# Side-chain replacements in a nanobody against a Streptomyces YbaB/EbfC protein

The site on this YbaB/EbfC family nucleoid-associated protein from Streptomyces posed a problem of mixed chemistry. Its helices were rich in leucine, valine and alanine, whose side chains offer no hydrogen bonds to orient a partner, yet it also held charged groups that are costly to remove from water.

Target sequence: MLAAALRRDAADLDVYAQVLSGSLAEALPPGAVELERKRSVADRMAGREGRIQRAEVTLGDDRLVLTMAHGRVAAEVVKVVRGVALSRTPVEMDDWARRLARAITDRARSDARARAALERLVVGEQ

Starting nanobody (VHH): QVQLQESGGGLVQAGGSLRLSCAASGTSVSRSATGWYRQAPGKEREFVATIIVFGITSYADSVKGRFTISRDNAKNTVYLQMNSLKPEDTAVYYCAVSRSYRNSRAYWGQGTQVTVSS

Folding the sequences together gives this model.
């Protein structure tokens, strides 16, 4: 199933990070999701967490990365072996999403806890 | 105000196909979690399929390989393509949407009847 086109503005990155670190985190290996935020002076004064600048999802040797660049979300896949980044490949947002979706659906095929997490995304929090 | 309208149900012979639609207003399906559920007489409502942001989908084992959930962001509509229908697929089908991942209140449509004759 092809992923629908994904929006790439700053508000969209916040939604993506919220989904990755919250609802989808249970469908991923522990610690797979890492987020980086940037706090403005106003954010620090108000005690706010700031805006997401980078989100990373580790899937084996691959890290699926979303970064805020020039007001737009940029996607890439970083190959990491033994803590060393061997390559960085820019990808389209749809390709990025497809890789993530494949990994999650493969995990849910053999892991009932991951499958239940996906099923709860619509009605599980009522 | 979120409103969901299901359509596309009806009577079909076993082995046939139907496509259900869930047209949404008051929320964006592109940023929402949307699912299909079904309820047969005398049974509890059961999960059928879900689609979320990133295009990630999940299916109940009983429909995997036969049903496909998809989304048209321009029409703000989610679909359930049902192929190779069986009599045990007979049920009222409901769509549900979670409007925000931070606000997990689910909104439900009124349902559409699917009847599969042998």
């Amino acid at each position: 199933m092809l992923a629908a086109a994904l929006r790439r503005d700053a508000a969209d990155l916040d939604v993506y990070a919220q989904v990755l670190s919250g609802s989808l985190a249970e469908a991923l290996p522990p610690g797979a999701v890492e987020l980086e935020r940037k706090r403005s002076v106003a954010d620090r004064m108000a005690g706010r967490e700031g805006r997401i600048q980078r989100a990373e999802v580790t899937l084996g040797d691959d890290r699926l990365v979303l970064t805020m660049a020039h007001g737009r979300v940029a996607a890439e896949v970083v190959k990491v072996v033994r803590g060393v980044a061997l390559s960085r490949t820019p990808v389209e947002m749809d390709d990025w999403a497809r890789r993530l979706a494949r990994a999650i659906t493969d995990r849910a095929r053999s892991d009932a806890r991951a499958r239940a997490a996906l099923e709860r995304l619509v009605v599980g929090e009522q | 105000q979120v409103q969901l309208q299901e359509s596309g149900g009806g009577l079909v012979q076993a082995g046939g196909s139907l496509r259900l639609s869930c047209a949404a207003s008051g929320t964006s399906v592109s940023r929402s979690a949307t699912g299909w559920y079904r309820q047969a007489p005398g049974k509890e409502r059961e999960f059928v399929a879900t689609i979320i942001v990133f295009g990630i989908t999940s299916y109940a084992d009983s429909v995997k390989g036969r049903f496909t959930i998809s989304r048209d962001n321009a029409k703000n509509t989610v679909y359930l393509q049902m192929n190779s229908l069986k009599p045990e697929d007979t049920a009222v089908y409901y769509c549900a949407v979670s409007r925000s991942y931070r606000n997990s209140r689910a909104y439900w449509g009124q349902g559409t009847q699917v009847t599969v004759s042998s």

All structures were computed, and every statement about binding is a prediction drawn from a modeled interface, not a measurement. Residues are numbered sequentially along each chain, not by an antibody scheme. Each mutant was made from and compared with the baseline, the best design up to that point.

## F54L, S98G and Y101F

Combining F54L in CDR2 with S98G and Y101F in CDR3 reduced predicted binding. The replacements removed an aromatic ring and two hydroxyl groups. Neither the starting nanobody nor this mutant could be placed reliably on the target, so no contacts explained the difference.

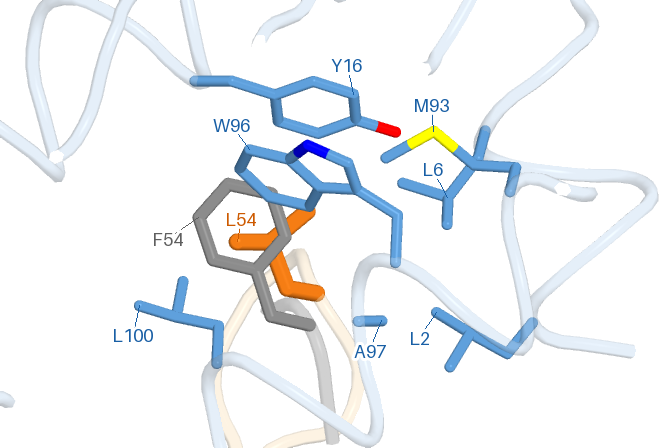
F54L beside target Y16, M93, W96 and L100, with the old side chain gray, the new one orange and target residues blue. These views use one predicted model apiece and draw its polar contacts as dashes; the text counts only contacts that most of the models share.

## R31Y, A33I, F54D and S98Q

Predicted affinity decreased with R31Y and A33I in CDR1, F54D in CDR2 and S98Q in CDR3. CDR1 became more hydrophobic, while CDR2 traded a ring for a carboxylate. The binding geometry remained uncertain, leaving the cause open.

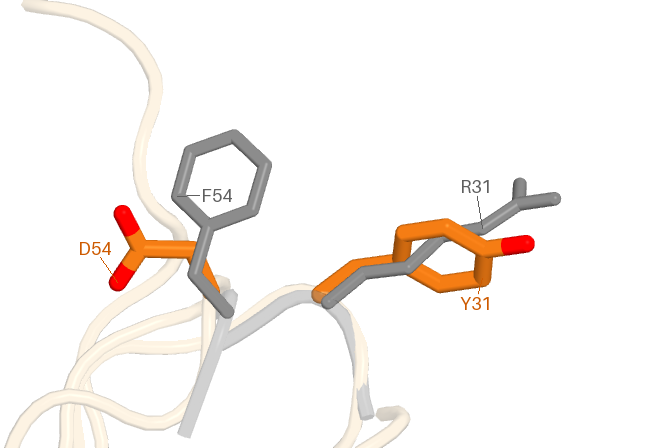
F54D and R31Y, with the old binder laid onto the new pose and no target residue near enough to draw.

## I56L, T57R, A96L and R105N

The mutant carrying I56L and T57R in CDR2 and A96L and R105N in CDR3 was predicted to bind more weakly. It moved a positive charge between loops and reshaped two aliphatic side chains, but again gave no dependable complex to interpret.

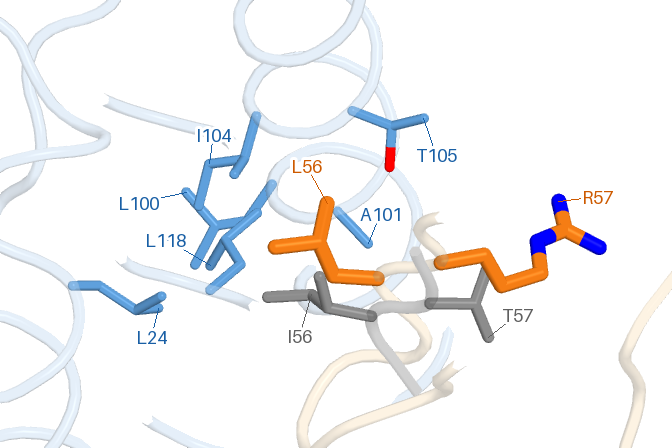
I56L and T57R near target L24, A101, I104 and T105.

## I52D, V97A, S98H and S104D

I52D in CDR2, together with V97A, S98H and S104D in CDR3, was predicted to impair binding. The loops gained two acids and lost hydrophobic bulk. No settled pose emerged to account for the result, and the starting sequence remained the baseline.

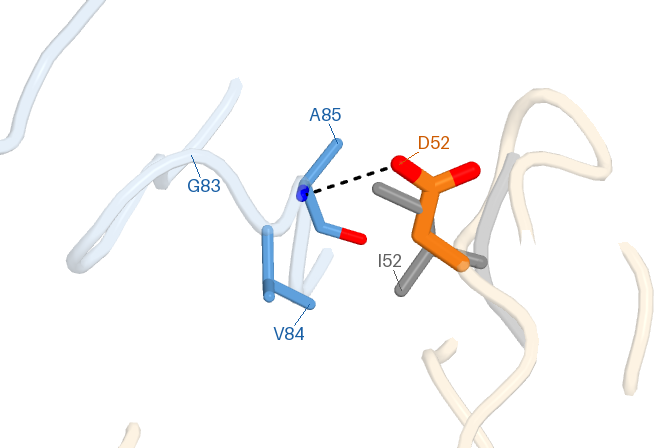
I52D near target G83, V84 and A85, with the old binder laid onto the new pose.

## S28I, G55D, R99V and A106P

Predicted affinity increased with S28I in CDR1, G55D in CDR2, and R99V and A106P in CDR3, and all four were carried forward. The nanobody now took up a well-defined position. Its P106 rested against target V123 and its D55 grazed target A101, while I28 and V99 found no consistent partner.

Proline offers a nonpolar ring and restricts the backbone, so it may have both covered the valine and organized CDR3. Because the replacements arrived together, none could be credited individually.

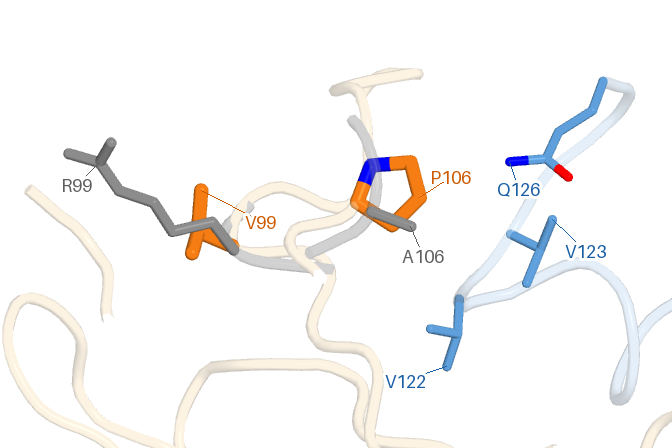
A106P and R99V with target V122, V123 and Q126.

## S30Q, R31S and I52D

With S30Q and R31S in CDR1 and I52D in CDR2, predicted binding was greatly reduced. In the baseline, binder S30 had brushed target R7, and binder R31 had formed salt bridges with target D9 and D12 despite lying near that same arginine. Binder I52 had leaned against target L24 and L121.

The mutant lost its defined pose. Placing a carboxylate between leucines was a plausible cause, since they cannot replace the water it gives up, but removing the salt bridges may also have contributed.

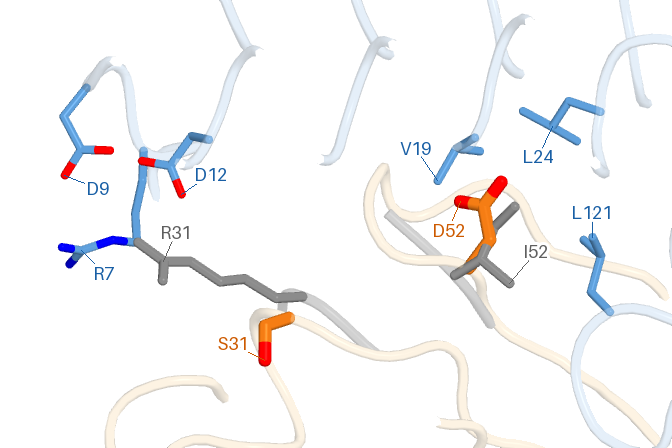
R31S and I52D laid onto the baseline pose, near target D9, D12, L24 and L121.

## I56V, Y101W and R102G

The set of I56V in CDR2 with Y101W and R102G in CDR3 decreased predicted affinity. Binder I56 had nestled among target L24, L100, A101 and I104. Binder Y101 had covered target V15 and V19, while binder R102 only skimmed target Q18.

No reliable placement survived. Valine may have underfilled the hydrophobic patch, although the larger indole or the flexible glycine could equally have disturbed CDR3.

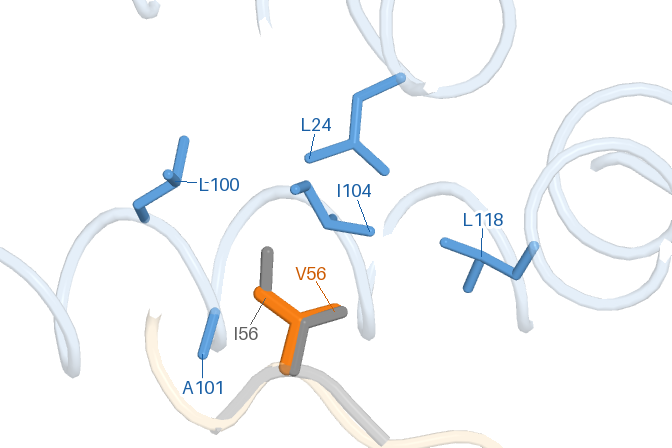
I56V among target L24, L100, A101, I104 and L118.

## F54W

On its own, F54W in CDR2 left predicted binding essentially unchanged, and the baseline was kept. The phenylalanine had occupied a pocket lined by target Y16, L20, W96, A97 and L100. Tryptophan retained those neighbors and also reached target V19 and M93.

Elsewhere, binder R31 gained contact with target V15 but lost its salt bridge to target D9. The pocket accommodated the larger ring, though the extra burial may have been offset by that loss.

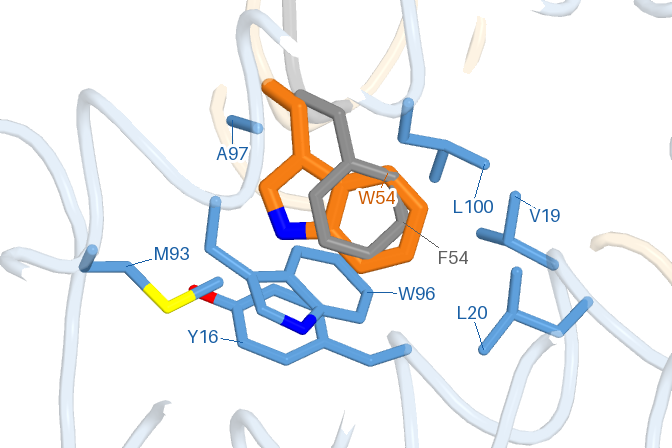
F54W with target Y16, V19, L20, M93 and W96.

## F54W, S98N and V99E

When F54W was joined by S98N and V99E in CDR3, predicted binding was improved, and this mutant became the baseline. W54 filled the pocket as before. Binder N98 kept the serine's contact with target V122 and added a hydrogen bond to that residue's backbone. Binder E99, like the valine before it, had no lasting target contact. Binder R31 picked up target V15 and no longer sat close to the like charge of target R7.

Since F54W alone had been neutral, the gain appeared to require the CDR3 changes. The new hydrogen bond was an attractive explanation, but S98N was not tested separately from V99E.

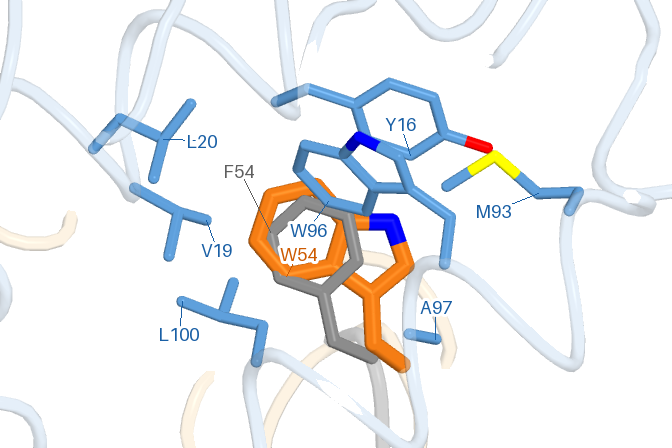
F54W surrounded by target Y16, V19, M93, W96 and L100.

## I52M, D55Q and I56W

Three CDR2 replacements, I52M, D55Q and I56W, were predicted to impair binding severely. Binder I52 had contacted target L24 and L121, and binder I56 had fitted against target L100, A101 and I104. D55 had no stable partner in this baseline.

The mutant could not be positioned with confidence. A longer methionine and a much bulkier tryptophan may have crowded the helices, suggesting that hydrophobic character was insufficient without the appropriate size.

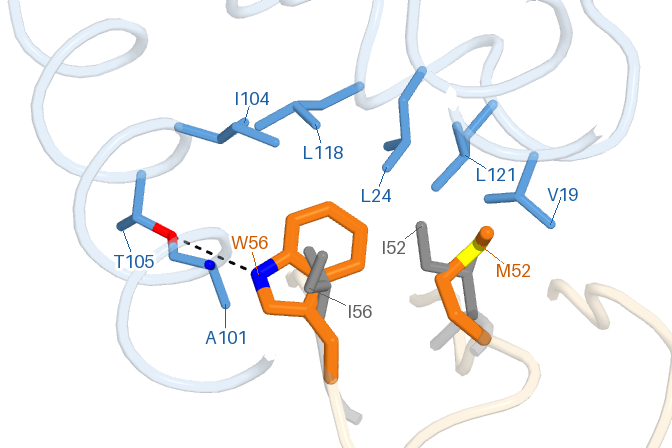
I56W and I52M near target L24, A101, I104, L118 and L121.

## W54F, D55Y and N98I

Predicted affinity decreased sharply with W54F and D55Y in CDR2 and N98I in CDR3. The replacements shrank the ring in the pocket around target Y16 and W96, added bulk at a position without regular contact, and removed the amide that bonded to target V122.

The pose became uncertain. Phenylalanine at binder position 54 had been compatible with a defined complex earlier, so suspicion fell more on D55Y, N98I or the combination.

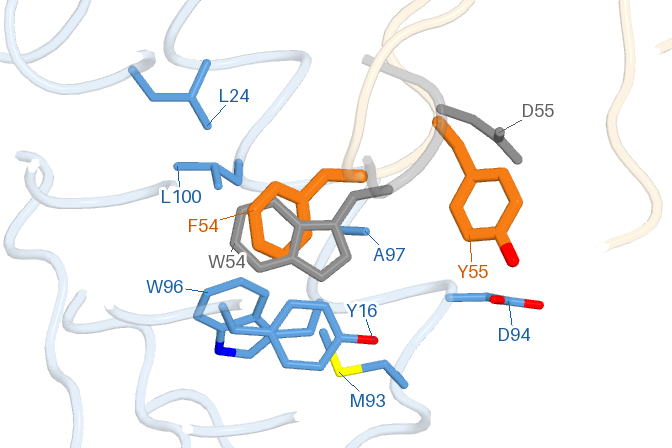
W54F and D55Y with target Y16, M93, D94, W96 and A97.

## T34V

Predicted binding was about the same after T34V in CDR1, which was not retained. Threonine and valine both made only glancing contact with target V122. They have similar shapes, and exchanging a hydroxyl for a methyl apparently mattered little at so marginal a contact.

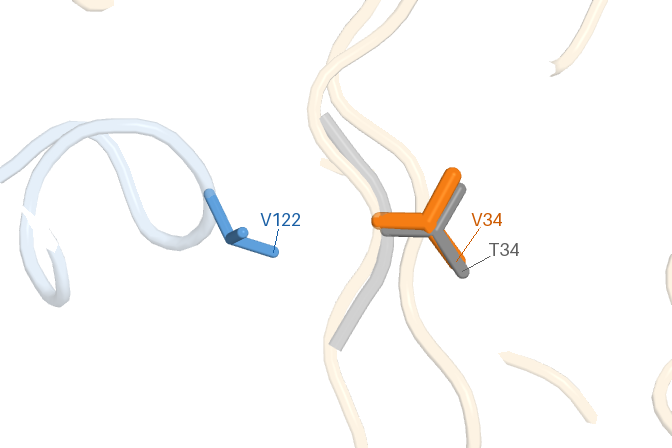
T34V beside target V122.

## T34S, D55G, S100N and R102K

A mutant with T34S in CDR1, D55G in CDR2, and S100N and R102K in CDR3 was predicted to bind more weakly. Binder residue 34 still grazed target V122, and residue 55 still lacked a partner. The light contacts of binder S100 with target Q18 and binder R102 with target S21 disappeared.

Binder T50 gained target L118, and binder W54 and I56 gained target L24. However, R31 lost target V15 and W54 lost target M93. These mixed changes did not clearly explain the decline.

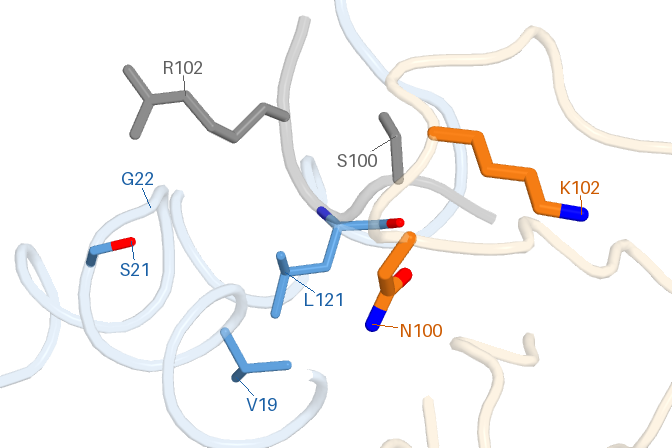
S100N and R102K near target V19, S21, G22 and L121.

## R31I, I52V and S104G

With R31I in CDR1, I52V in CDR2 and S104G in CDR3, the nanobody was predicted to bind more tightly, and all three entered the baseline. The pose shifted. Binder residue 31 exchanged a salt bridge with target D12 and contact with target V15 for nonpolar contact with target M1 and L2. The smaller V52 kept target L121 but released target L24, which binder V53 and W54 now covered. G104 gave up the serine's faint contacts with target V123 and G124.

Framework Y37 gained a hydrogen bond to target E119 while leaving target V122. Binder W54 also lost target M93, and binder S58 drew back from target L118. The benefit may have come from this overall reseating, and it showed that the R31 salt bridge was dispensable in this combination.

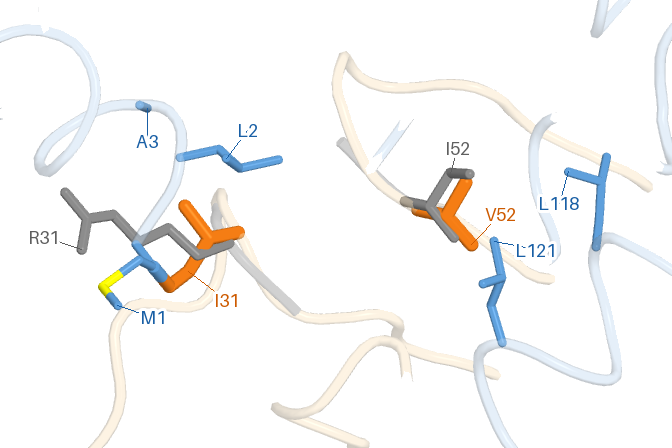
R31I and I52V near target M1, L2, L118 and L121, with the old binder laid onto the new pose.

## V52I, I56L and S58G

Predicted binding was strongly reduced by V52I, I56L and S58G, all in CDR2. Binder V52 had met target L121, I56 had lain against target L24, A101, I104 and L118, and S58 had lightly touched target A108, R115 and L118.

Although chemically modest, the changes left no trustworthy pose. Isoleucine at position 52 had been tolerated in earlier baselines, so leucine's different branching or glycine's flexibility seemed likelier causes, unless the shifted pose had left less room at 52.

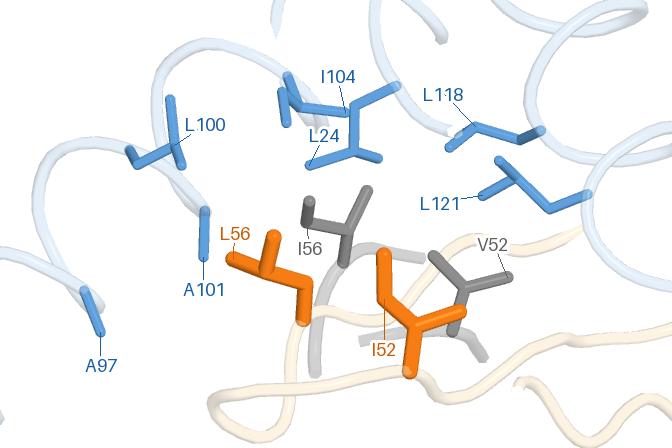
I56L and V52I among target L24, A101, I104, L118 and L121.

## D55S, Y59E, N98F and N103W

A large decrease in predicted affinity followed D55S and Y59E in CDR2 with N98F and N103W in CDR3. Binder D55, Y59 and N103 had only skimmed target T105, R115 and E125, respectively, whereas N98 had both contacted target V122 and bonded to its backbone.

The mutant had no well-defined placement. Phenylalanine cannot supply that side-chain hydrogen bond, which echoed the N98I mutant, but other replacements accompanied both.

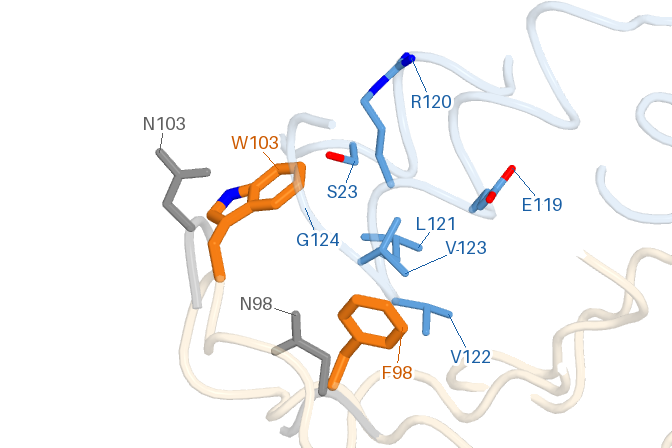
N103W and N98F laid onto the baseline pose, near target L121, V122, V123 and G124.

## S58A

The single CDR2 replacement S58A was predicted to improve binding and was kept. Alanine made the same light contacts as serine, with target A108, R115 and L118, so the contacts did not explain the gain. Dropping the hydroxyl may have lowered the cost of excluding water beside the target's alanine and leucine.

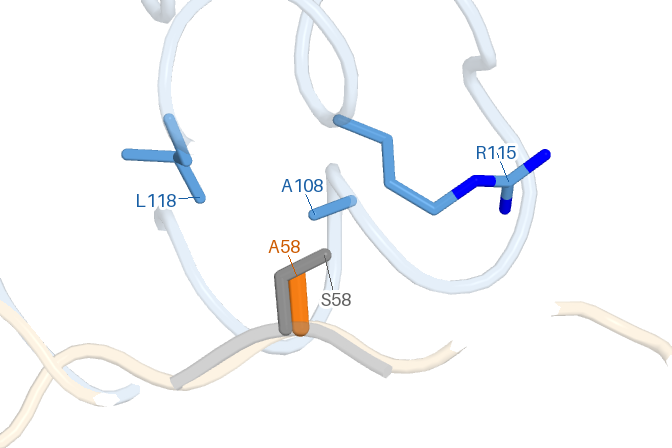
S58A beside target A108, R115 and L118.

## The resulting nanobody

The S58A mutant was the best design overall, with a confidently modeled interface and far better predicted binding than the start. It carried S28I, R31I, I52V, F54W, G55D, S58A, S98N, V99E (originally R99), S104G and A106P.

Final sequence: QVQLQESGGGLVQAGGSLRLSCAASGTIVSISATGWYRQAPGKEREFVATIVVWDITAYADSVKGRFTISRDNAKNTVYLQMNSLKPEDTAVYYCAVNESYRNGRPYWGQGTQVTVSS

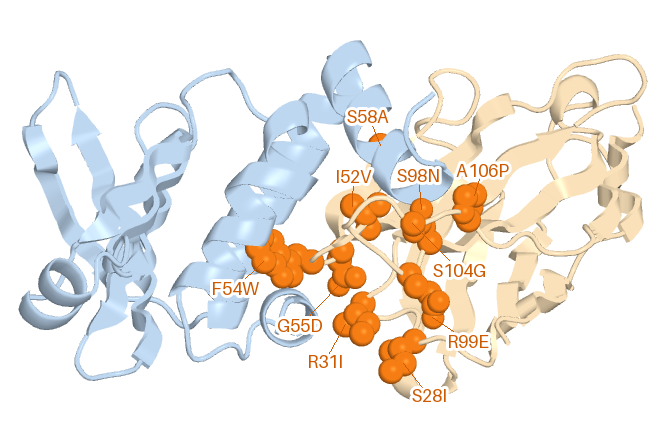
The whole final complex, with the target pale blue, the binder pale orange and side chains that differ from the start as orange spheres.

## What the predictions favored

The predictions favored a closely fitted hydrophobic CDR2. An aromatic residue suited binder position 54, where the final tryptophan lay among target residues including Y16, L20, W96 and L100 and hydrogen-bonded to the backbone of target A5 and L6. Beta-branched V52, V53 and I56 together covered target L24, I104, L118 and L121, and alanine was preferred to serine at 58.

Around this core, binder I31 and Y101 met target L6, binder A33 met target L121 and V122, and binder P106 and W108 covered target V123. Polar groups had specific partners: binder N98 with the backbone of target V122, the backbone of binder T57 with target T105, framework Y37 with target E119, and framework D61 with target R115.

The predictions argued against aspartate at binder positions 52 or 54, reshaping I56, glycine at 58 and hydrophobic replacements for N98. Each of these appeared only alongside other replacements, so they remained cautions inferred from groups of changes.